The target is a DUF985 domain-containing protein from Gammaproteobacteria.

Target sequence: MFQLTAQGAADCLLTAVIAGAVAVTPTPAKAREDAATAPTAEQVVEQLGLEAHIEGGFFKRTYAADRHPTVATAQGERLLMSSIFYLLTGQSPVGHFHRNRSDIVHYFHLGDPVTYYLLQPDGSLRTVVMGGDLMAGQQLQLTVPGGVWKASRLLEGPHGYGLISEAVSPGFDYADMMLAERRDLQAQYPEHRDLIRELTRARDSVGGTHAQ

Starting binder sequence: RRRDDDDDDDDDDEEEDLEELYKFFKNMYAKSKNDEEFLKKFNQMLHLFTDDEIKYLRKRLERLMRRRRR

All structures and binding effects described here are computed predictions, not experimental findings.

## Step 1: F24->I

The F24->I form of the binder is predicted to grip the target more tightly and becomes the incumbent. In helix 1, F24 lies against target H53 and I54, whereas isoleucine meets A52 and I54. The binder shifts, bringing its L48 against target Y174. The smaller hydrophobic side chain may allow closer seating.

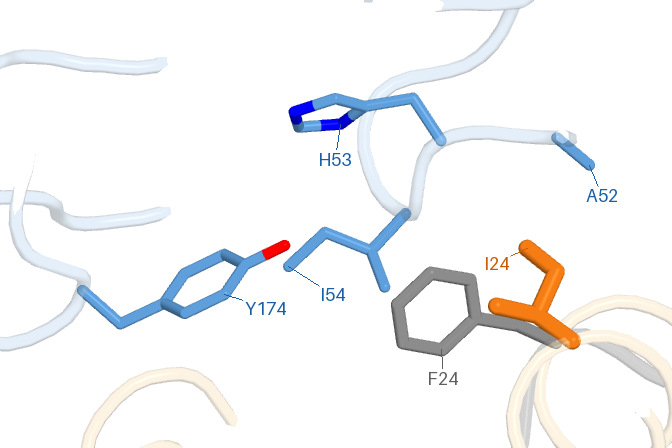
F24->I near target A52, H53, I54 and Y174, with the old side chain gray, the new one orange and target residues blue. Each close-up shows one of several predicted models, with close polar atoms joined by dashes; the text counts only contacts that most of the models share.

## Step 2: E14->I + D51->K

Predicted affinity improves with E14->I + D51->K, and both changes are kept. In helix 1, E14 hydrogen-bonds to the backbone of target D204 and S205; isoleucine instead rests on A202 and D204 in a shifted pose. Binder position 51 has no persistent contact either way. Removing an acid beside target D204 may help, although neither change is isolated.

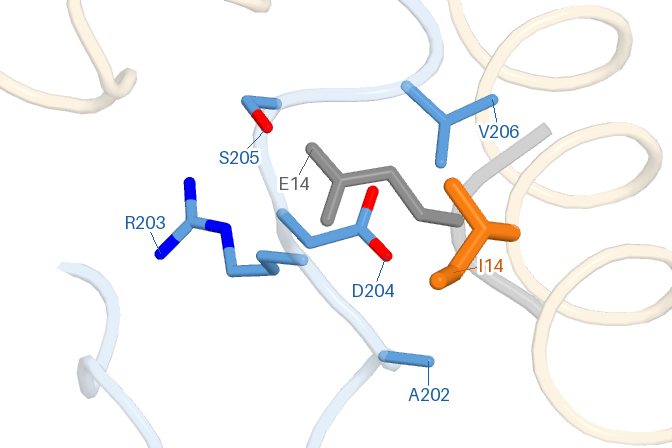
E14->I beside target residues A202 to V206.

## Step 3: I14->R + F49->W

The I14->R + F49->W variant is predicted to bind far less tightly than the incumbent and is discarded. Arginine only grazes target A202 and D204, while tryptophan keeps the contacts of loop residue F49 with target I54 and L179. The pose moves, and binder D6 pairs with target R193. Lost packing at 14 or extra bulk at 49 could be responsible.

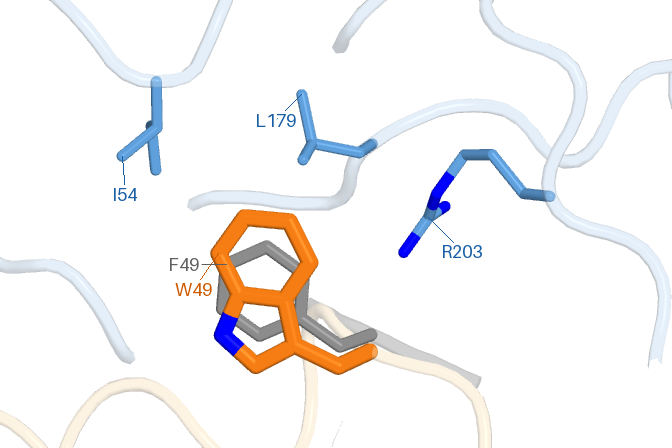
F49->W with target I54, L179 and R203.

## Step 4: N27->T + L48->E

The sequence containing N27->T + L48->E is expected to bind far more loosely, with no reliable pose, and is dropped. Binder N27 only brushes target E51, but L48 in helix 2 nestles among target I54, Y174, M177, M178 and L179. Placing a charge in that hydrophobic patch is the likelier cause.

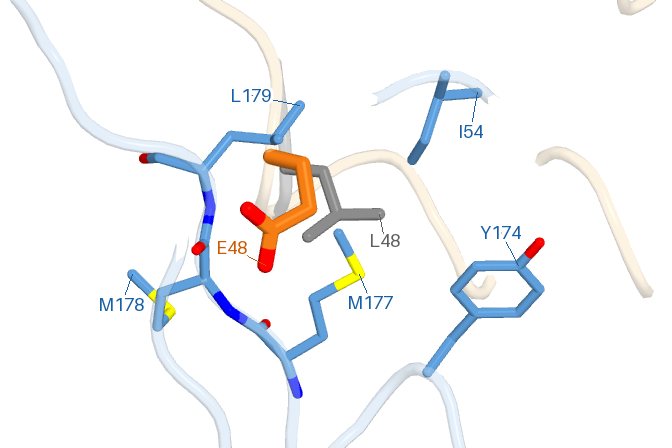
L48->E laid onto the earlier pose, among target I54, Y174, M177, M178 and L179.

## Step 5: K31->Y

Carrying K31->Y, the modelled complex appears far less stable, so lysine stays. K31 in helix 1 lies along target E51 and forms a salt bridge with it; tyrosine makes no lasting contact. The binder moves, and its M45 leaves target I54. A flexible, positive side chain seems better suited to this acidic spot.

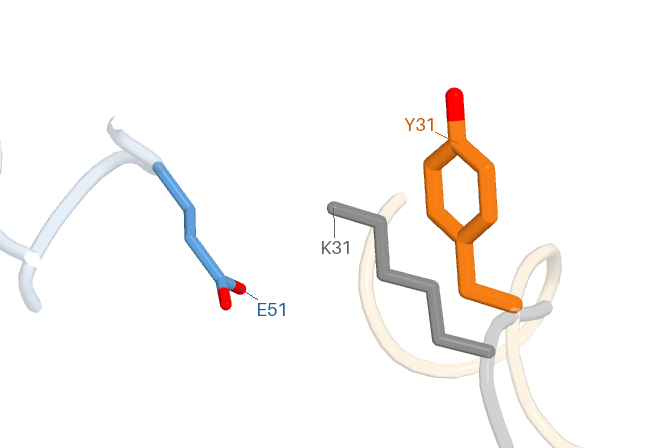
K31->Y beside target E51.

## Step 6: I14->E + I24->F

For I14->E + I24->F, the computed verdict is a greatly impaired binder, and the incumbent stands. The changes remove the isoleucines that cover target A202 and D204, and A52 and I54, and no dependable pose emerges. This is the starting sequence with only K51 added, suggesting that the lysine alone does not explain the gain in step 2.

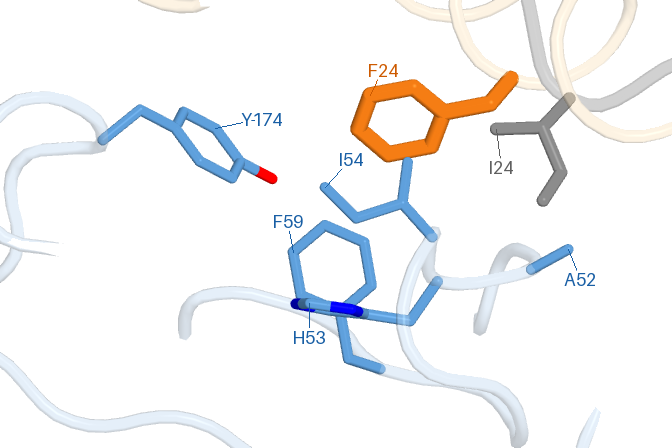
I24->F with target A52, H53, I54, F59 and Y174.

## Step 7: F49->N

The F49->N form is predicted to grip the target far less tightly and is rejected. Binder F49 covers target I54 and L179, and the asparagine variant cannot be placed with confidence. A small polar amide probably cannot replace that hydrophobic contact.

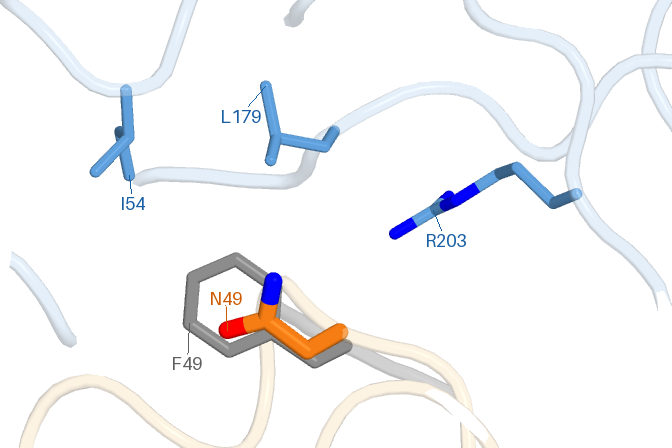
F49->N laid onto the earlier pose, near target I54, L179 and R203.

## Step 8: D17->N + F49->L + D52->S

Predicted affinity improves greatly with D17->N + F49->L + D52->S, giving a new incumbent. In helix 1, N17 keeps the aspartate's contacts with target R201 and the A202 backbone and adds a hydrogen bond to R201. Binder L49 retains target I54 but releases L179. In helix 3, D52 touches target S205, whereas serine just grazes D204.

In the shifted pose, binder N27 hydrogen-bonds to the target A52 backbone and binder M28 meets target H53, while binder K31 loses its salt bridge. The gain cannot be assigned to any one change.

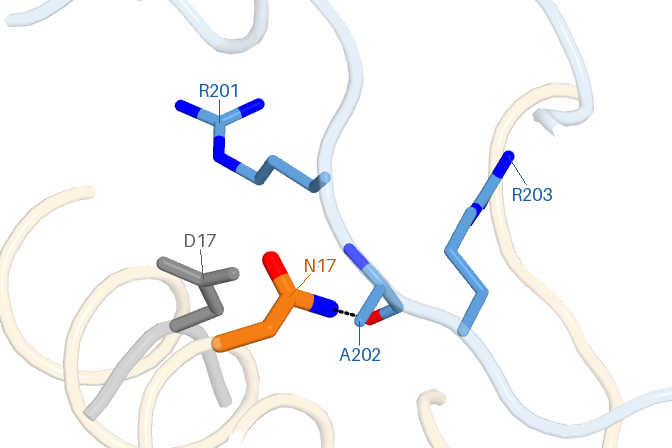
D17->N with target R201, A202 and R203.

## Step 9: D10->E + D13->E + I14->L + S52->T

This variant is predicted to bind far less tightly than the incumbent and is set aside. Binder E10 keeps a salt bridge to target R182 but loses R183, and L14 loses target D204. Binder E13 gains target R182, and T52 hydrogen-bonds to target D204. As the pose shifts, the bonds from binder N17 to target R201 and from binder N27 to target A52 disappear, which may outweigh the additions.

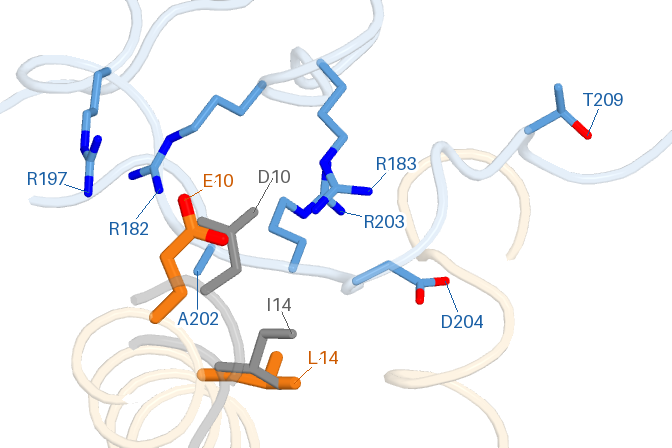
I14->L and D10->E near target R182, R183, R197 and A202 to D204.

## Step 10: D13->E + M28->Q + M45->Q + R68->N

The sequence containing these changes is expected to bind more tightly and becomes the incumbent. In helix 1, E13 still touches target A202 and now forms salt bridges with R182 and R197; binder D9 also engages R182. Binder Q28 trades packing on target H53 for a hydrogen bond to the A52 backbone. Binder Q45 keeps target Y174 but leaves I54, and position 68 remains out of contact. The new polar contacts plausibly help, though E13 also appears in the unfavorable step 9.

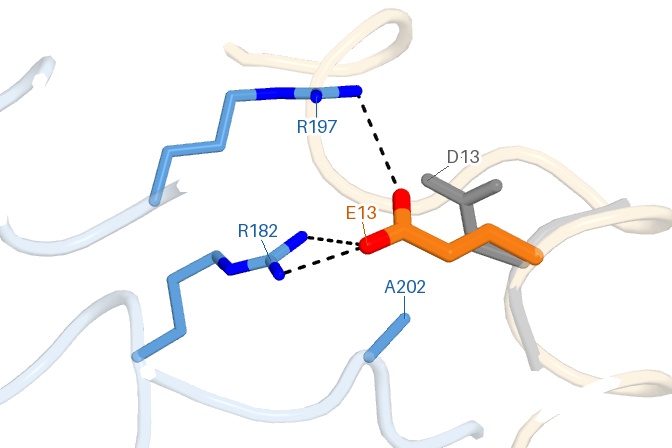
D13->E with target R182, R197 and A202.

## Step 11: I24->S + L49->E + S52->Y

With these changes, the modelled complex appears far less stable and has no trustworthy pose, so none is kept. Binder I24 and L49 both rest on target I54, and polar replacements probably strip away that hydrophobic cover. Tyrosine also adds bulk where binder S52 skims target D204 and S205.

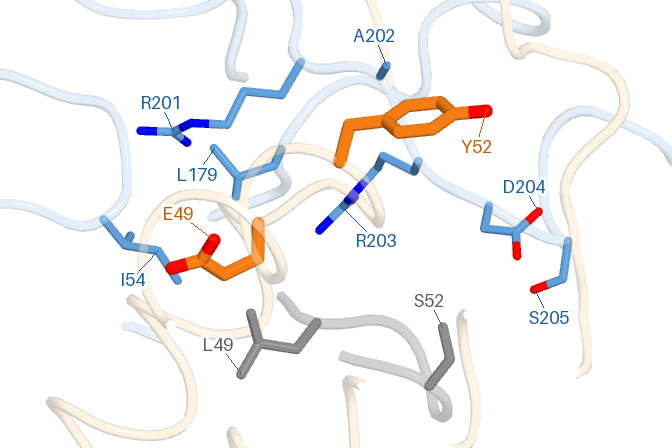
L49->E and S52->Y laid onto the earlier pose, near target I54, L179 and R201 to S205.

## Step 12: I14->K + K31->F + L49->I

The computed verdict is a severely impaired binder without a reliable pose, and the incumbent remains. Lysine puts a charge where binder I14 lies on target A202 to D204. Phenylalanine replaces binder K31, which touches target E51 and hydrogen-bonds to the L50 backbone, and isoleucine alters the shape facing target I54. The first two changes echo steps 3 and 5, so I49 cannot be judged separately.

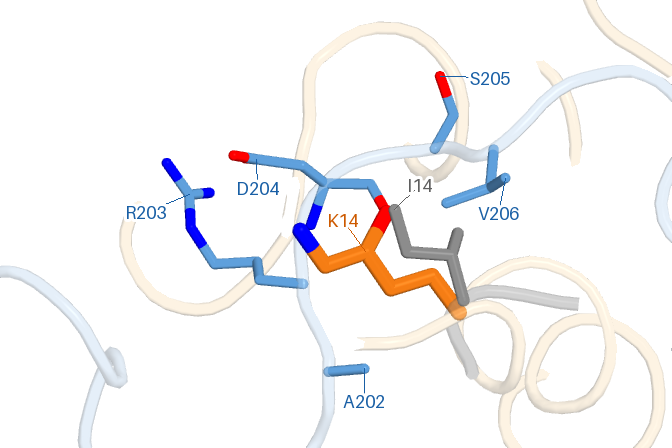
I14->K beside target residues A202 to V206.

## Step 13: D8->Q + E13->D + Q45->E

This form is predicted to grip the target less tightly and is not retained. Binder D13 still pairs with target R182 and R197, E45 still touches target Y174, and position 8 stays free. The pose shifts, breaking the bridge from binder D9 to target R182 while binder T50 and S52 bond to the target D204 backbone. These contacts do not clearly explain the decline.

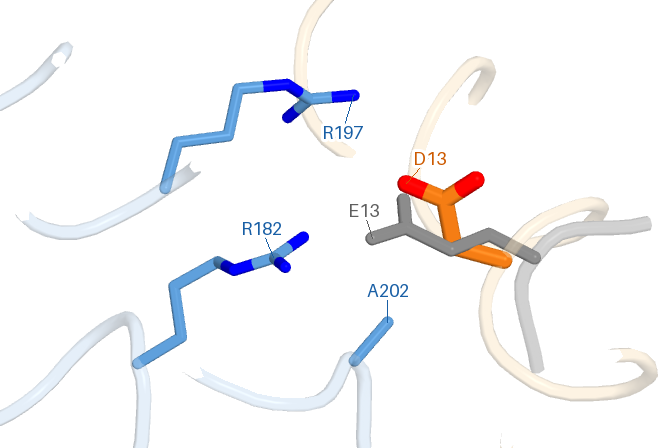
E13->D with target R182, R197 and A202.

## Step 14: L21->V + Q28->Y + K41->I + Q45->D

Predicted affinity falls sharply, and the changes are discarded. In helix 2, I41 forfeits the lysine's salt bridge to target E51, and D45 scarcely reaches target Y174. Binder Y28 keeps the bond to the target A52 backbone, and position 21 remains marginal. The shifted pose also separates binder N27 from target A52 and binder D9 from target R182, so the damage may be cumulative.

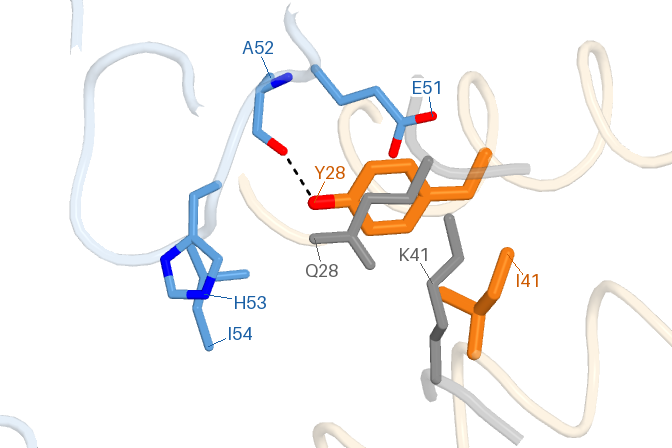
Q28->Y and K41->I with target residues E51 to I54.

## Step 15: D7->P + E20->R + F25->M + K31->E

This variant is predicted to bind far less tightly than the incumbent and is rejected. In helix 1, E20 forms a salt bridge with target R201; arginine sets a like charge there, although it bonds to the target I54 backbone. Binder E31 loses target L50 and E51, M25 keeps target I54, and position 7 makes no contact. The binder shifts, and its N17 and N27 lose hydrogen bonds to the target backbone. The charge reversals are the likeliest cause.

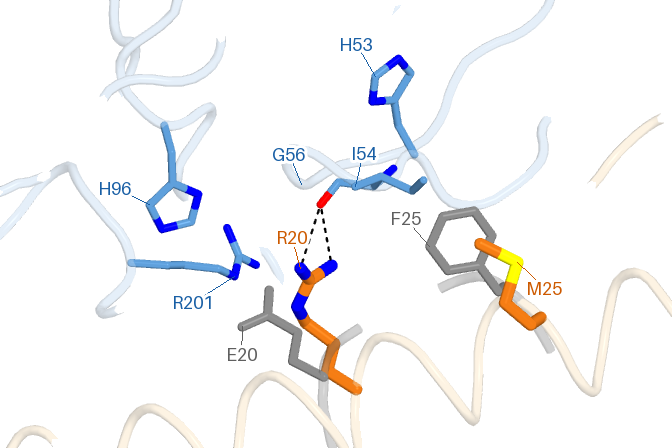
E20->R and F25->M with target H53, I54, G56, H96 and R201.

## Step 16: K40->E

The sequence containing K40->E is expected to bind with about unchanged tightness, leaving the incumbent in place. Neither side chain at this helix 2 position holds a contact with the target, which probably explains why the charge reversal is tolerated.

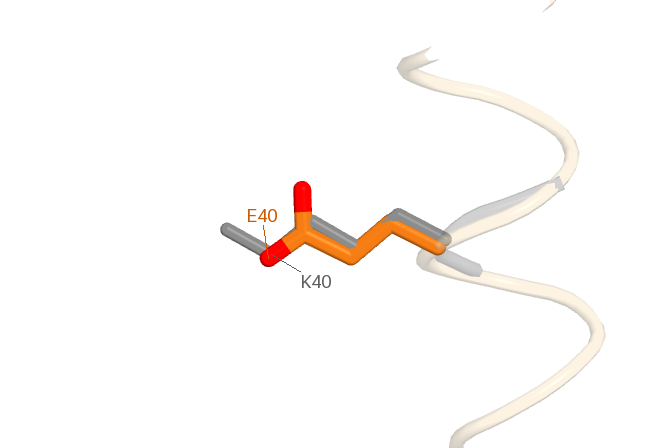
K40->E, with no target residue close enough to be drawn.

## Step 17: D5->R + I14->V + S52->A

Carrying these changes, the modelled complex appears about as stable as the incumbent, which is retained. Binder V14 keeps target A202 and R203 but loses D204, while R5 and A52 give up only glancing contacts. Binder D11 gains a hydrogen bond to target S205 as the pose shifts. Valine seems to preserve enough of the isoleucine's packing.

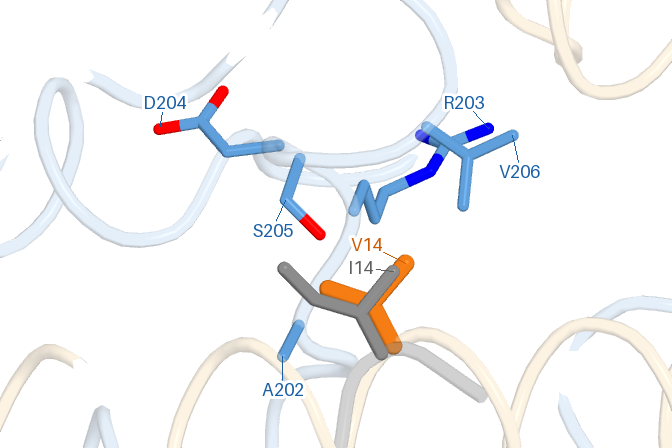
I14->V beside target residues A202 to V206.

## Final design and target preferences

The best design comes from step 10 and is predicted to bind far more tightly than the start, with a confidently modelled interface. It carries D13->E + E14->I + D17->N + F24->I + M28->Q + M45->Q + F49->L + D51->K + D52->S + R68->N.

Final binder sequence: RRRDDDDDDDDDEIEENLEELYKIFKNQYAKSKNDEEFLKKFNQQLHLLTKSEIKYLRKRLERLMRRNRR

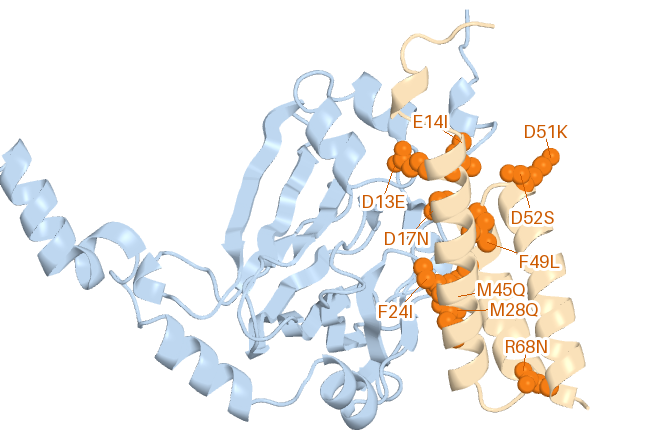
The final complex, with the target pale blue, the binder pale orange and side chains that differ from the start as orange spheres.

The predictions favor hydrophobic cover for target I54, supplied by binder I24, F25, L48 and L49, with L48 also reaching target Y174 and M177 to L179. At binder position 14, they favor isoleucine or valine against target A202 and R203.

Around this core, they favor acids at binder 9, 13, 20 and 53, facing target R182, R197, R201 and R203, and lysines at 31 and 41 near target E51. Binder N17, N27, Q28 and H47 supply hydrogen bonds to the target backbone.

The predictions disfavor polar residues at binder 48 and 49, charges at 14, aromatics at 31 and charge reversals facing target R201 or E51. Many of these preferences rest on combined changes; only isoleucine over phenylalanine at 24, lysine over tyrosine at 31 and phenylalanine over asparagine at 49 are isolated.